Designing an antibody Fv against a GIY-YIG domain

How does an antibody grip a surface where positively charged arginines and lysines lie among exposed hydrophobic side chains? This site on a GIY-YIG domain-containing protein from a Dehalococcoidia bacterium poses that problem, since covering oily groups can also strip water from nearby charges. All structures and binding effects here are computed, not measured.

Target: MARNVYVLLNFTRKERYYGTTEKPVRQRVKEQRSGGTIAIRHWNWARDDIRYRTLATGLPDSKAIEKAHKLESRKPPKGWKTIQTGGR

Starting antibody: VH: EVQLVESGGGVVQPGRSLRLSCAASGFTFSNYEMHWVRQAPGKGLEWVAVIFDKSNATYYADSVKGRFTISRDNSKSTLYLQMNNLRAEDTAVYYCARLPFFVDVANLDDEKQEDYWGQGTLVTVSS VL: QSVLTQPPSVSAAPGQKVTISCSGSSSLIEDTLVSWYQQLPGTAPKLLIYDDNNRPSGIPDRFSGSKSGTSATLGITGLQTGDEADYYCGTLDLNTFSYVFGGGTKLTVL

Structure prediction before any mutation:
Amino acid sequence: MARNVYVLLNFTRKERYYGTTEKPVRQRVKEQRSGGTIAIRHWNWARDDIRYRTLATGLPDSKAIEKAHKLESRKPPKGWKTIQTGGR
Amino acid sequence: EVQLVESGGGVVQPGRSLRLSCAASGFTFSNYEMHWVRQAPGKGLEWVAVIFDKSNATYYADSVKGRFTISRDNSKSTLYLQMNNLRAEDTAVYYCARLPFFVDVANLDDEKQEDYWGQGTLVTVSS
Amino acid sequence: QSVLTQPPSVSAAPGQKVTISCSGSSSLIEDTLVSWYQQLPGTAPKLLIYDDNNRPSGIPDRFSGSKSGTSATLGITGLQTGDEADYYCGTLDLNTFSYVFGGGTKLTVL
């Protein structure tokens, strides 16, 4: 199964969230904008400056999840934090 | 039609300041991150700075950090670059650009992978 | 500081194929997607490839992108004299939110 890796960047709160999806990333982000992602439930999608970027496409499921974990462990930009999903 | 027109380039002595402007038209300027990219004569591209449309967050290349300030006036659809303490190595053509590095989640239905660049304005730092 | 390395020049005859390499660190090549830019003489750059291998509207399919490990490659087939330009790879550094261009490759069509 092909799975994509992406990042959500909240420039208002200086928080980043890494995700994976088998859907087009744009479609997955549209769903997340409607709510239901617990780790980022404090984000205000109407008022916060939120952006996404695709980081990899078409990976096997295990490779996409492994890549998202690796990216979560990297040092964030100064003043930012990475929201930890813990492999969930 | 998207247009970006830079101005404010010229010849200045080291240590002086210049302010570049970029007049934008043909799109809703306030919806887009905007960039400056420079190119020294006969050399490659160097990204300089970005400013985001909502947060006004800014990020800079290390080579200009502390000396250059990117800013915008959304009511005038204008991007600025204030360049202080200019050095010889800042001599370049400076491009204003709309680059699609990030996708704004408020504009998911309008997503296109298109870049737009101005014609550039030449800054020469020479004694 | 972060660097993307390209050959300074490449050349081939009309109708032939060339490749242009772009190498860098894991954080610049593997962790994010690579873009390619064409700069025709005397003009501003133009996006040629994004997300490693996608073409913007209007870019012909004789331009292609690929990536393996810490090296990305731009491929150009059916070379035309109008392809004579400088070519740059570019990536976003997610650790700084700065953008990094490669040093550029001058393509000569002989």
């Amino acid at each position: 199964m092909a799975r994509n890796v992406y990042v959500l960047l909240n420039f208002t709160r200086k928080e980043r969230y890494y995700g994976t999806t088998e859907k087009p990333v744009r479609q997955r982000v549209k769903e997340q904008r409607s709510g239901g992602t617990i780790a980022i439930r404090h984000w205000n999608w109407a008022r916060d400056d939120i952006r996404y970027r695709t980081l990899a496409t078409g990976l096997p499921d295990s490779k996409a999840i492994e890549k998202a974990h690796k990216l979560e462990s990297r040092k964030p930009p100064k003043g930012w934090k990475t929201i930890q999903t813990g492999g969930r | 039609e998207v247009q970006l027109v830079e101005s404010g380039g010229g010849v200045v002595q080291p240590g002086r300041s210049l302010r570049l402007s970029c007049a934008a038209s043909g799109f809703t300027f306030s919806n887009y991150e905007m960039h400056w990219v420079r190119q020294a004569p006969g050399k490659g591209l160097e990204w300089v700075a970005v400013i985001f449309d909502k947060s006004n967050a800014t990020y800079y290349a290390d080579s200009v950090k502390g000396r250059f300030t990117i800013s915008r006036d959304n009511s005038k659809s204008t991007l600025y670059l204030q360049m202080n303490n200019l050095r010889a190595e800042d001599t370049a053509v400076y491009y204003c650009a709309r680059l699609p590095f990030f996708v704004d989640v408020a504009n998911l239905d309008d997503e296109k992978q298109e870049d737009y660049w101005g014609q550039g304005t030449l800054v020469t730092v020479s004694s | 500081q972060s660097v993307l390395t390209q050959p300074p020049s490449v050349s081939a005859a009309p109708g032939q194929k060339v490749t242009i390499s772009c190498s860098g660190s894991s954080s610049l090549i593997e962790d994010t997607l690579v873009s390619w830019y064409q700069q025709l003489p005397g003009t501003a750059p133009k996006l040629l490839i994004y997300d490693d291998n996608n073409r913007p509207s209007g870019i012909p399919d004789r331009f292609s992108g690929s990536k393996s490990g810490t090296s990305a490659t731009l491929g150009i087939t059916g070379l035309q004299t109008g392809d004579e330009a400088d070519y740059y790879c570019g990536t976003l550094d997610l650790n700084t939110f700065s953008y990094v261009f490669g040093g550029g490759t001058k393509l000569t069509v002989l």

H: and L: mark the antibody's heavy and light chains, and unprefixed residues belong to the target. Numbering is sequential along each chain. Each mutant is compared with its parent, the best design so far.

1. Would H:Asp104→Gln + L:Ser26→Trp strengthen the grip on the target? The aspartate only grazes Ile50 and Arg51, and the serine Lys70 and Arg74. Prediction: No, binding stays roughly where it was. The glutamine rests against Arg51 and the tryptophan against Arg74, apparently adding little. The parent stays.

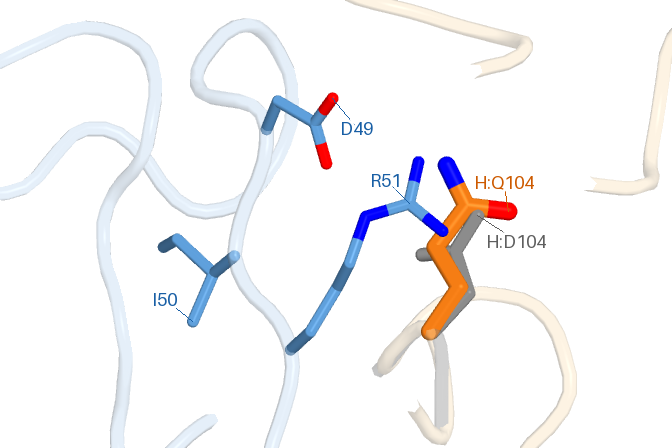
H:Asp104→Gln near Asp49, Ile50 and Arg51, with the old side chain gray, the new one orange and target residues blue. The close-ups each come from a single predicted structure, whose polar contacts are dashed; the discussion ignores those that don't recur across predictions.

2. Does L:Thr32→Asn + L:Leu92→Glu compromise binding? The threonine hydrogen-bonds to Arg53, and the leucine lies against it. Prediction: No, the mutant matches the parent, which is kept. Asparagine preserves the hydrogen bond while glutamate makes no lasting contact, suggesting that the leucine's contribution is dispensable.

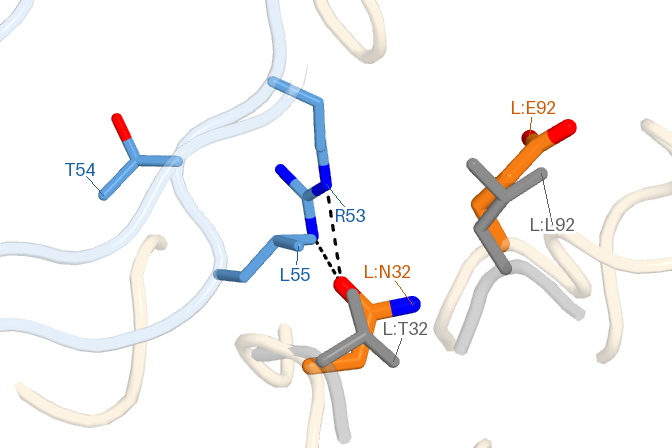
L:Thr32→Asn + L:Leu92→Glu beside Arg53, Thr54 and Leu55.

3. Is H:Leu108→Trp + H:Glu111→Tyr expected to bind less well than the parent? The leucine nestles among Arg26, Val29, Lys30 and Tyr52, while the glutamate pairs with Arg26 and hydrogen-bonds to Tyr52. Prediction: No, comparable binding is anticipated, and the parent stays. Tryptophan covers the same four residues, so that patch seems to accept bulk. The tyrosine finds no steady partner.

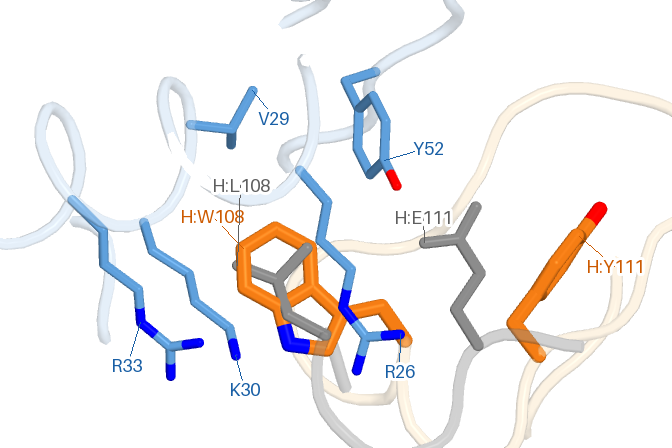
H:Leu108→Trp + H:Glu111→Tyr near Arg26, Val29, Lys30 and Tyr52.

4. What happens with H:Phe101→Asp + H:Val105→Ala + L:Asp31→Tyr + L:Leu92→Phe? The phenylalanine's backbone and the leucine meet Arg53, the valine contacts Val29, Trp45, Ile50 and Arg51, and the aspartate pairs with Arg74. Prediction: Binding probably deteriorates, so the parent stands. Alanine keeps the valine's backbone hydrogen bonds but loses Val29 and Arg51, and salt bridges to Arg26, Lys30 and Arg74 disappear. Both losses may contribute.

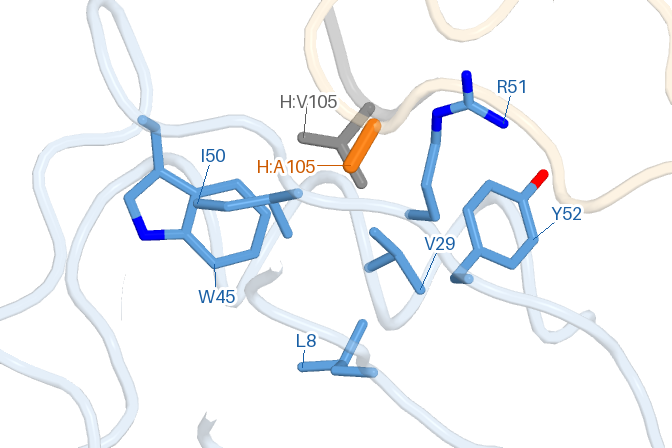
H:Val105→Ala among Val29, Trp45, Ile50 and Arg51.

5. What does H:Phe52→Gly + H:Asp109→Asn + L:Leu94→Arg + L:Phe97→Asn do to affinity? H:Phe52 covers Phe11 and Arg51, the aspartate bridges Arg26 and Lys30, the leucine touches Leu55, and L:Phe97 sits among Leu9, Phe11, Pro77 and Trp80. Prediction: It lowers affinity sharply, and the mutant is dropped. No reliable binding geometry emerges, so the new contacts are unknown. Losing two aromatic rings while becoming more positive plausibly suits this oily, basic surface poorly.

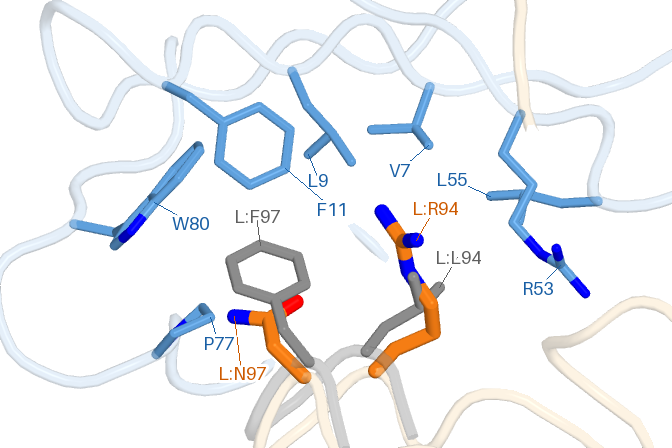
L:Leu94→Arg + L:Phe97→Asn, overlaid on the parent's pose, near Leu9, Phe11, Leu55 and Trp80.

6. Does L:Thr32→Asp + L:Asn95→Gln represent an improvement? The threonine hydrogen-bonds to Arg53, and the asparagine skims the loop from Arg74 to Pro77. Prediction: Yes, binding improves, and this mutant becomes the parent. Aspartate lies against Arg53 in a salt bridge, while glutamine still only skims the loop. Elsewhere L:Glu30 pairs with Lys70, though two heavy-chain salt bridges lapse. Better charge pairing may explain the gain, but neither substitution is tested alone.

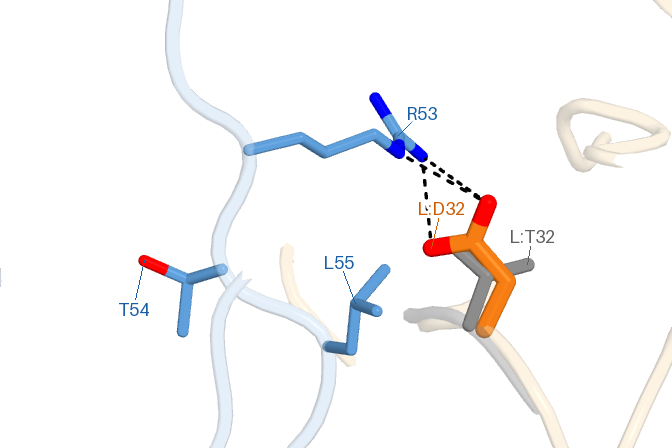
L:Thr32→Asp beside Arg53, Thr54 and Leu55.

7. Would H:Phe52→Val + H:Phe102→Asp + L:Asp32→Pro + L:Leu92→Ile tighten the grip? Both phenylalanines contact Phe11 and Arg51, H:Phe102 also reaches Leu9 and Arg53, and both light-chain residues meet Arg53. Prediction: No, the grip weakens, and the parent remains. H:Asp102 pairs with both arginines but leaves Leu9 and Phe11, valine loses Arg51, and proline loses Arg53. The new salt bridges apparently cannot repay the lost contacts.

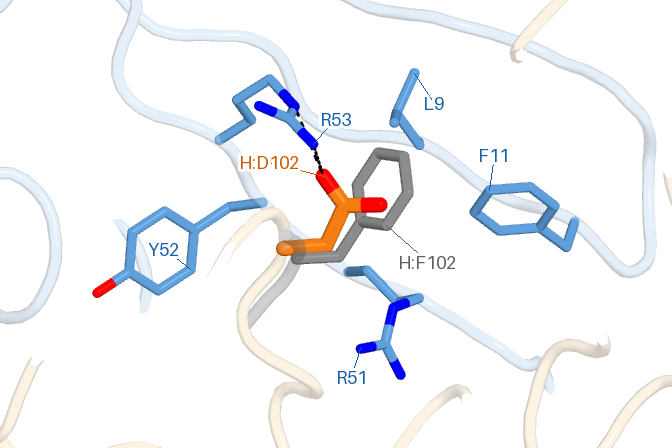
H:Phe102→Asp among Leu9, Phe11, Arg51 and Arg53.

8. Does H:Tyr59→Lys + H:Phe101→Met + L:Ser27→Thr + L:Leu33→Phe compromise binding? The tyrosine contacts Phe11 and Trp80, the phenylalanine's backbone bonds to Arg53, the serine grazes Arg74, and the leucine covers Thr54 and Leu55. Prediction: No, it matches the parent without replacing it. Lysine loses the tyrosine's contacts, methionine keeps the backbone bond, threonine rests on Arg74, and L:Phe33 adds Ala56. Gains and losses may cancel.

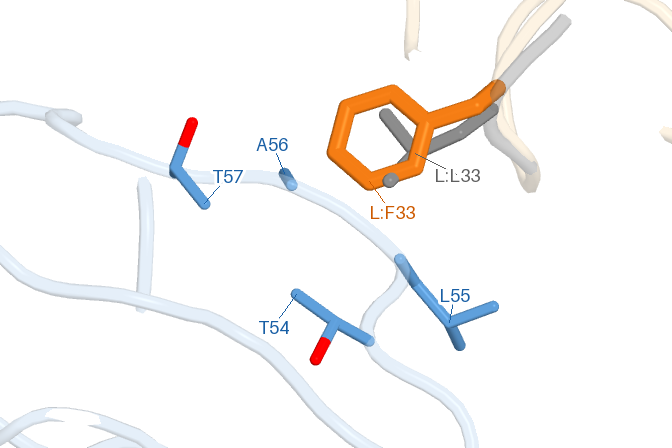
L:Leu33→Phe along Thr54, Leu55, Ala56 and Thr57.

9. Would one expect H:Phe52→Arg + L:Asp31→Val to bind less well than the parent? The phenylalanine lies on Phe11 and Arg51, while the aspartate touches Leu71 and pairs with Arg74. Prediction: Yes, the predicted binding is far weaker, and the parent stays. The new arginine pairs with Asp49 but brings its charge close to Arg51, and valine keeps only Leu71. Repulsion and the lost salt bridge are both plausible causes.

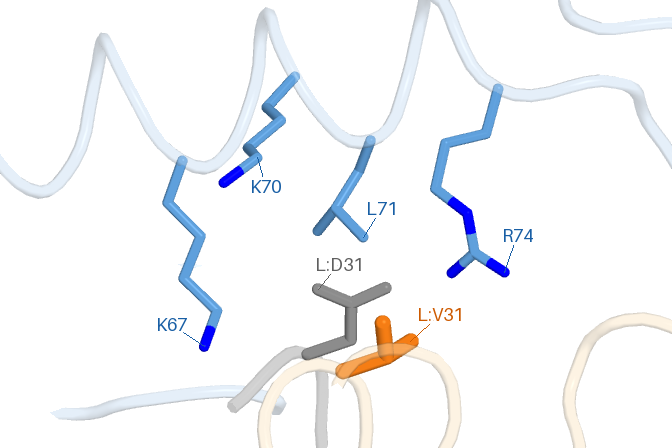
L:Asp31→Val near Lys67, Lys70, Leu71 and Arg74.

10. What happens when the antibody carries H:Lys54→His + H:Tyr59→Phe + H:Glu111→Leu + L:Leu33→Tyr? The lysine touches Asp49, the tyrosine Phe11 and Trp80, the glutamate Arg26 and Tyr52, and the leucine Thr54 and Leu55. Prediction: Binding probably stays level, leaving the parent in place. Histidine loses Asp49, and hydrogen bonds to Trp80 and Tyr52 vanish, while L:Tyr33 makes one to Arg53. Contacts with Phe11 and Leu55 persist and may matter more.

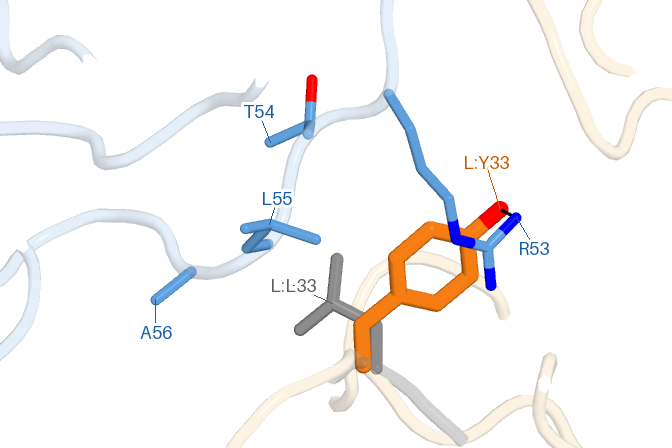
L:Leu33→Tyr along Arg53, Thr54, Leu55 and Ala56.

11. What does H:Lys54→Gly + H:Ser55→His + L:Asp32→Gln + L:Leu33→Met do to affinity? The lysine and serine meet Asp49, the aspartate pairs with Arg53, and the leucine covers Thr54 and Leu55. Prediction: Nothing meaningful, so the parent is retained. Glycine loses contact, histidine still touches Asp49, glutamine hydrogen-bonds to Arg53, and methionine adds Ala56. New heavy-chain salt bridges to Arg51 and Lys30 may offset those the light chain loses.

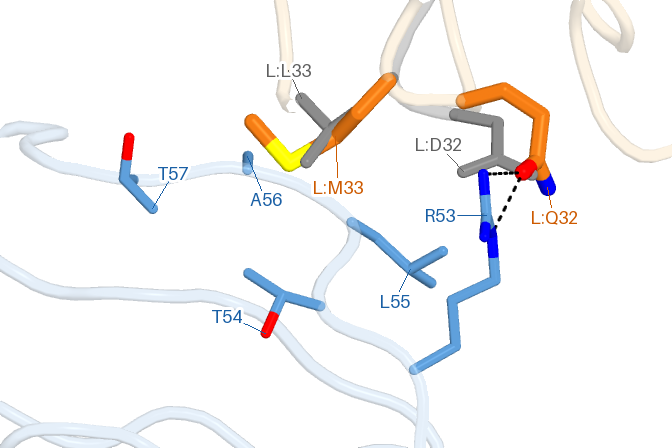
L:Asp32→Gln + L:Leu33→Met along the stretch from Arg53 to Thr57.

12. Is H:Phe102→Tyr + H:Glu111→Tyr + L:Ser26→Gln + L:Asp31→Tyr an improvement? The phenylalanine spans Leu9, Phe11, Arg51 and Arg53, the glutamate meets Arg26 and Tyr52, and the serine and aspartate both engage Arg74. Prediction: No, binding is neither better nor worse, and the parent stays. H:Tyr102 keeps all but Arg53, while H:Tyr111 and the glutamine make only glancing contact. L:Tyr31 spreads over Lys67, Leu71 and Arg74, perhaps compensating for the aspartate's salt bridge.

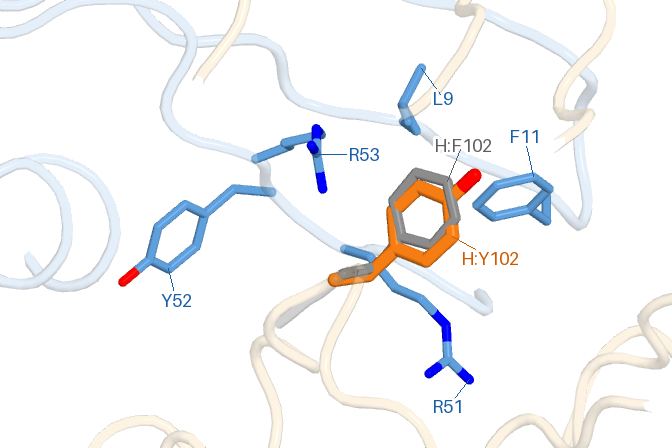
H:Phe102→Tyr among Leu9, Phe11, Arg51 and Arg53.

13. Would H:Tyr59→Gln + H:Phe102→Tyr + L:Asp31→Lys + L:Leu94→Phe strengthen binding? Both original aromatic residues touch Phe11, the aspartate pairs with Arg74, and the leucine meets Leu55. Prediction: No, it weakens the grip greatly and is discarded. Both heavy-chain positions lose Phe11, and the lysine sits near Arg74, although L:Phe94 gains Val7 and Arg53. Since mutant 12 tolerates H:Tyr102, charge reversal is a likelier cause, though it is not isolated.

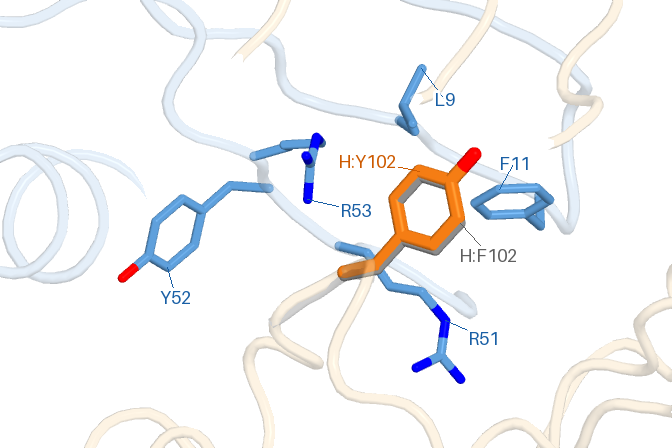
H:Phe102→Tyr in this mutant, with Leu9, Phe11, Arg51 and Arg53.

14. Does H:Phe102→Leu + H:Glu111→Asp + L:Asp32→Asn + L:Gln95→Asn compromise binding? The phenylalanine spans Leu9, Phe11, Arg51 and Arg53, the glutamate meets Arg26 and Tyr52, the aspartate pairs with Arg53, and the glutamine brushes Pro77. Prediction: No, it equals the parent, which is kept. Leucine preserves the ring's contacts, suggesting that hydrophobicity suffices there. H:Asp111 pairs with Arg26, L:Asn32 hydrogen-bonds to Arg53, and L:Asn95 remains peripheral.

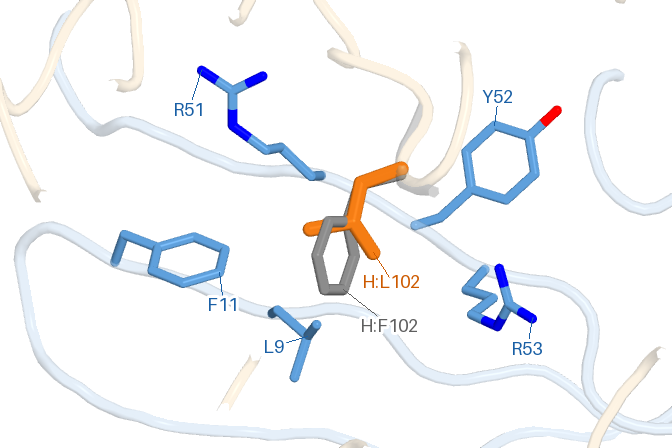
H:Phe102→Leu among Leu9, Phe11, Arg51 and Arg53.

15. Would H:Glu33→Asp + H:Pro100→Leu + H:Leu108→Ile + L:Leu92→Val be expected to bind less well than the parent? The glutamate now only grazes Arg51, the proline has no steady partner, H:Leu108 sits among Arg26, Val29, Lys30 and Tyr52, and L:Leu92 touches Arg53. Prediction: No, it is expected to bind better, and it becomes the parent. H:Asp33 pairs with Arg51, H:Leu100 brushes Arg53, and isoleucine and valine preserve their predecessors' contacts. Salt bridges also form from H:Asp104 to Arg51, H:Asp109 to Lys30 and L:Asp31 to Lys67. Together, the substitutions may seat the acidic groups better.

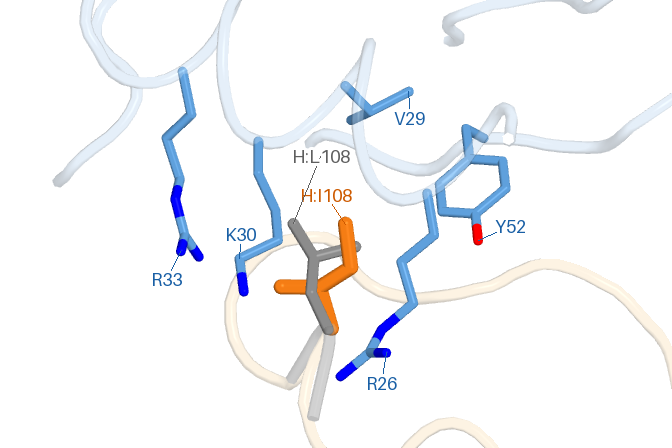
H:Leu108→Ile among Arg26, Val29, Lys30 and Tyr52.

16. What happens to binding with H:Val103→Asn + L:Leu33→Tyr? The valine lies against Tyr52, their backbones hydrogen-bonded, and the leucine covers Thr54 and Leu55. Prediction: Binding probably deteriorates, so the parent stands. Both replacements keep those contacts and add hydrogen bonds, but salt bridges to Arg51 and Lys67 lapse elsewhere. Because mutant 10 tolerates L:Tyr33, the cost may lie in shielding a polar asparagine from water.

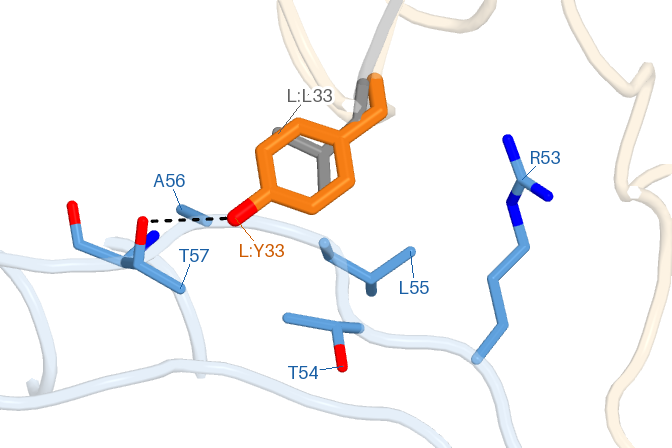
L:Leu33→Tyr beside Thr54, Leu55, Ala56 and Thr57.

The best design is mutant 15, predicted to bind far better than the starting antibody, with a confidently modelled interface. It carries H:Glu33→Asp + H:Pro100→Leu + H:Leu108→Ile + L:Thr32→Asp + L:Leu92→Val + L:Asn95→Gln.

Final antibody: VH: EVQLVESGGGVVQPGRSLRLSCAASGFTFSNYDMHWVRQAPGKGLEWVAVIFDKSNATYYADSVKGRFTISRDNSKSTLYLQMNNLRAEDTAVYYCARLLFFVDVANIDDEKQEDYWGQGTLVTVSS VL: QSVLTQPPSVSAAPGQKVTISCSGSSSLIEDDLVSWYQQLPGTAPKLLIYDDNNRPSGIPDRFSGSKSGTSATLGITGLQTGDEADYYCGTVDLQTFSYVFGGGTKLTVL

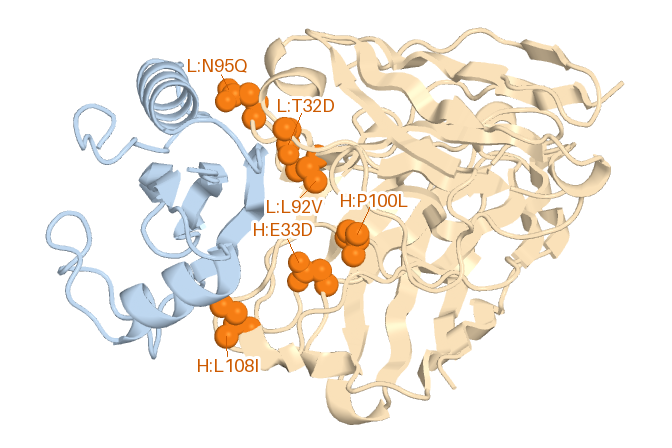
The final complex, with the target pale blue, the antibody pale orange and side chains that differ from the start as orange spheres.

What does this target want from a binder? The predictions favor hydrophobic contacts ringed by acidic residues, although every mutant combines substitutions, so individual roles are inferred. H:Phe52, H:Phe102 and L:Phe97 cover the patch around Phe11, with leucine or tyrosine also tolerated at H:102. H:Val103 and H:Val105 lie along the strand from Ile50 to Tyr52, adding backbone hydrogen bonds, and a hydrophobic residue at H:108 meets the helix around Val29.

Around these, the predictions favor aspartates at H:33, H:53 and H:104 for Arg51, at H:109 for Arg26 and Lys30, at L:31 for Lys67, Lys70 and Arg74, and at L:32 for Arg53, where a neutral amide can also serve. H:54 and H:111 appear forgiving. The predictions argue against positive charge at H:52 or L:31, and against trading the central hydrophobic side chains for small or strongly polar ones, even when new salt bridges or hydrogen bonds appear.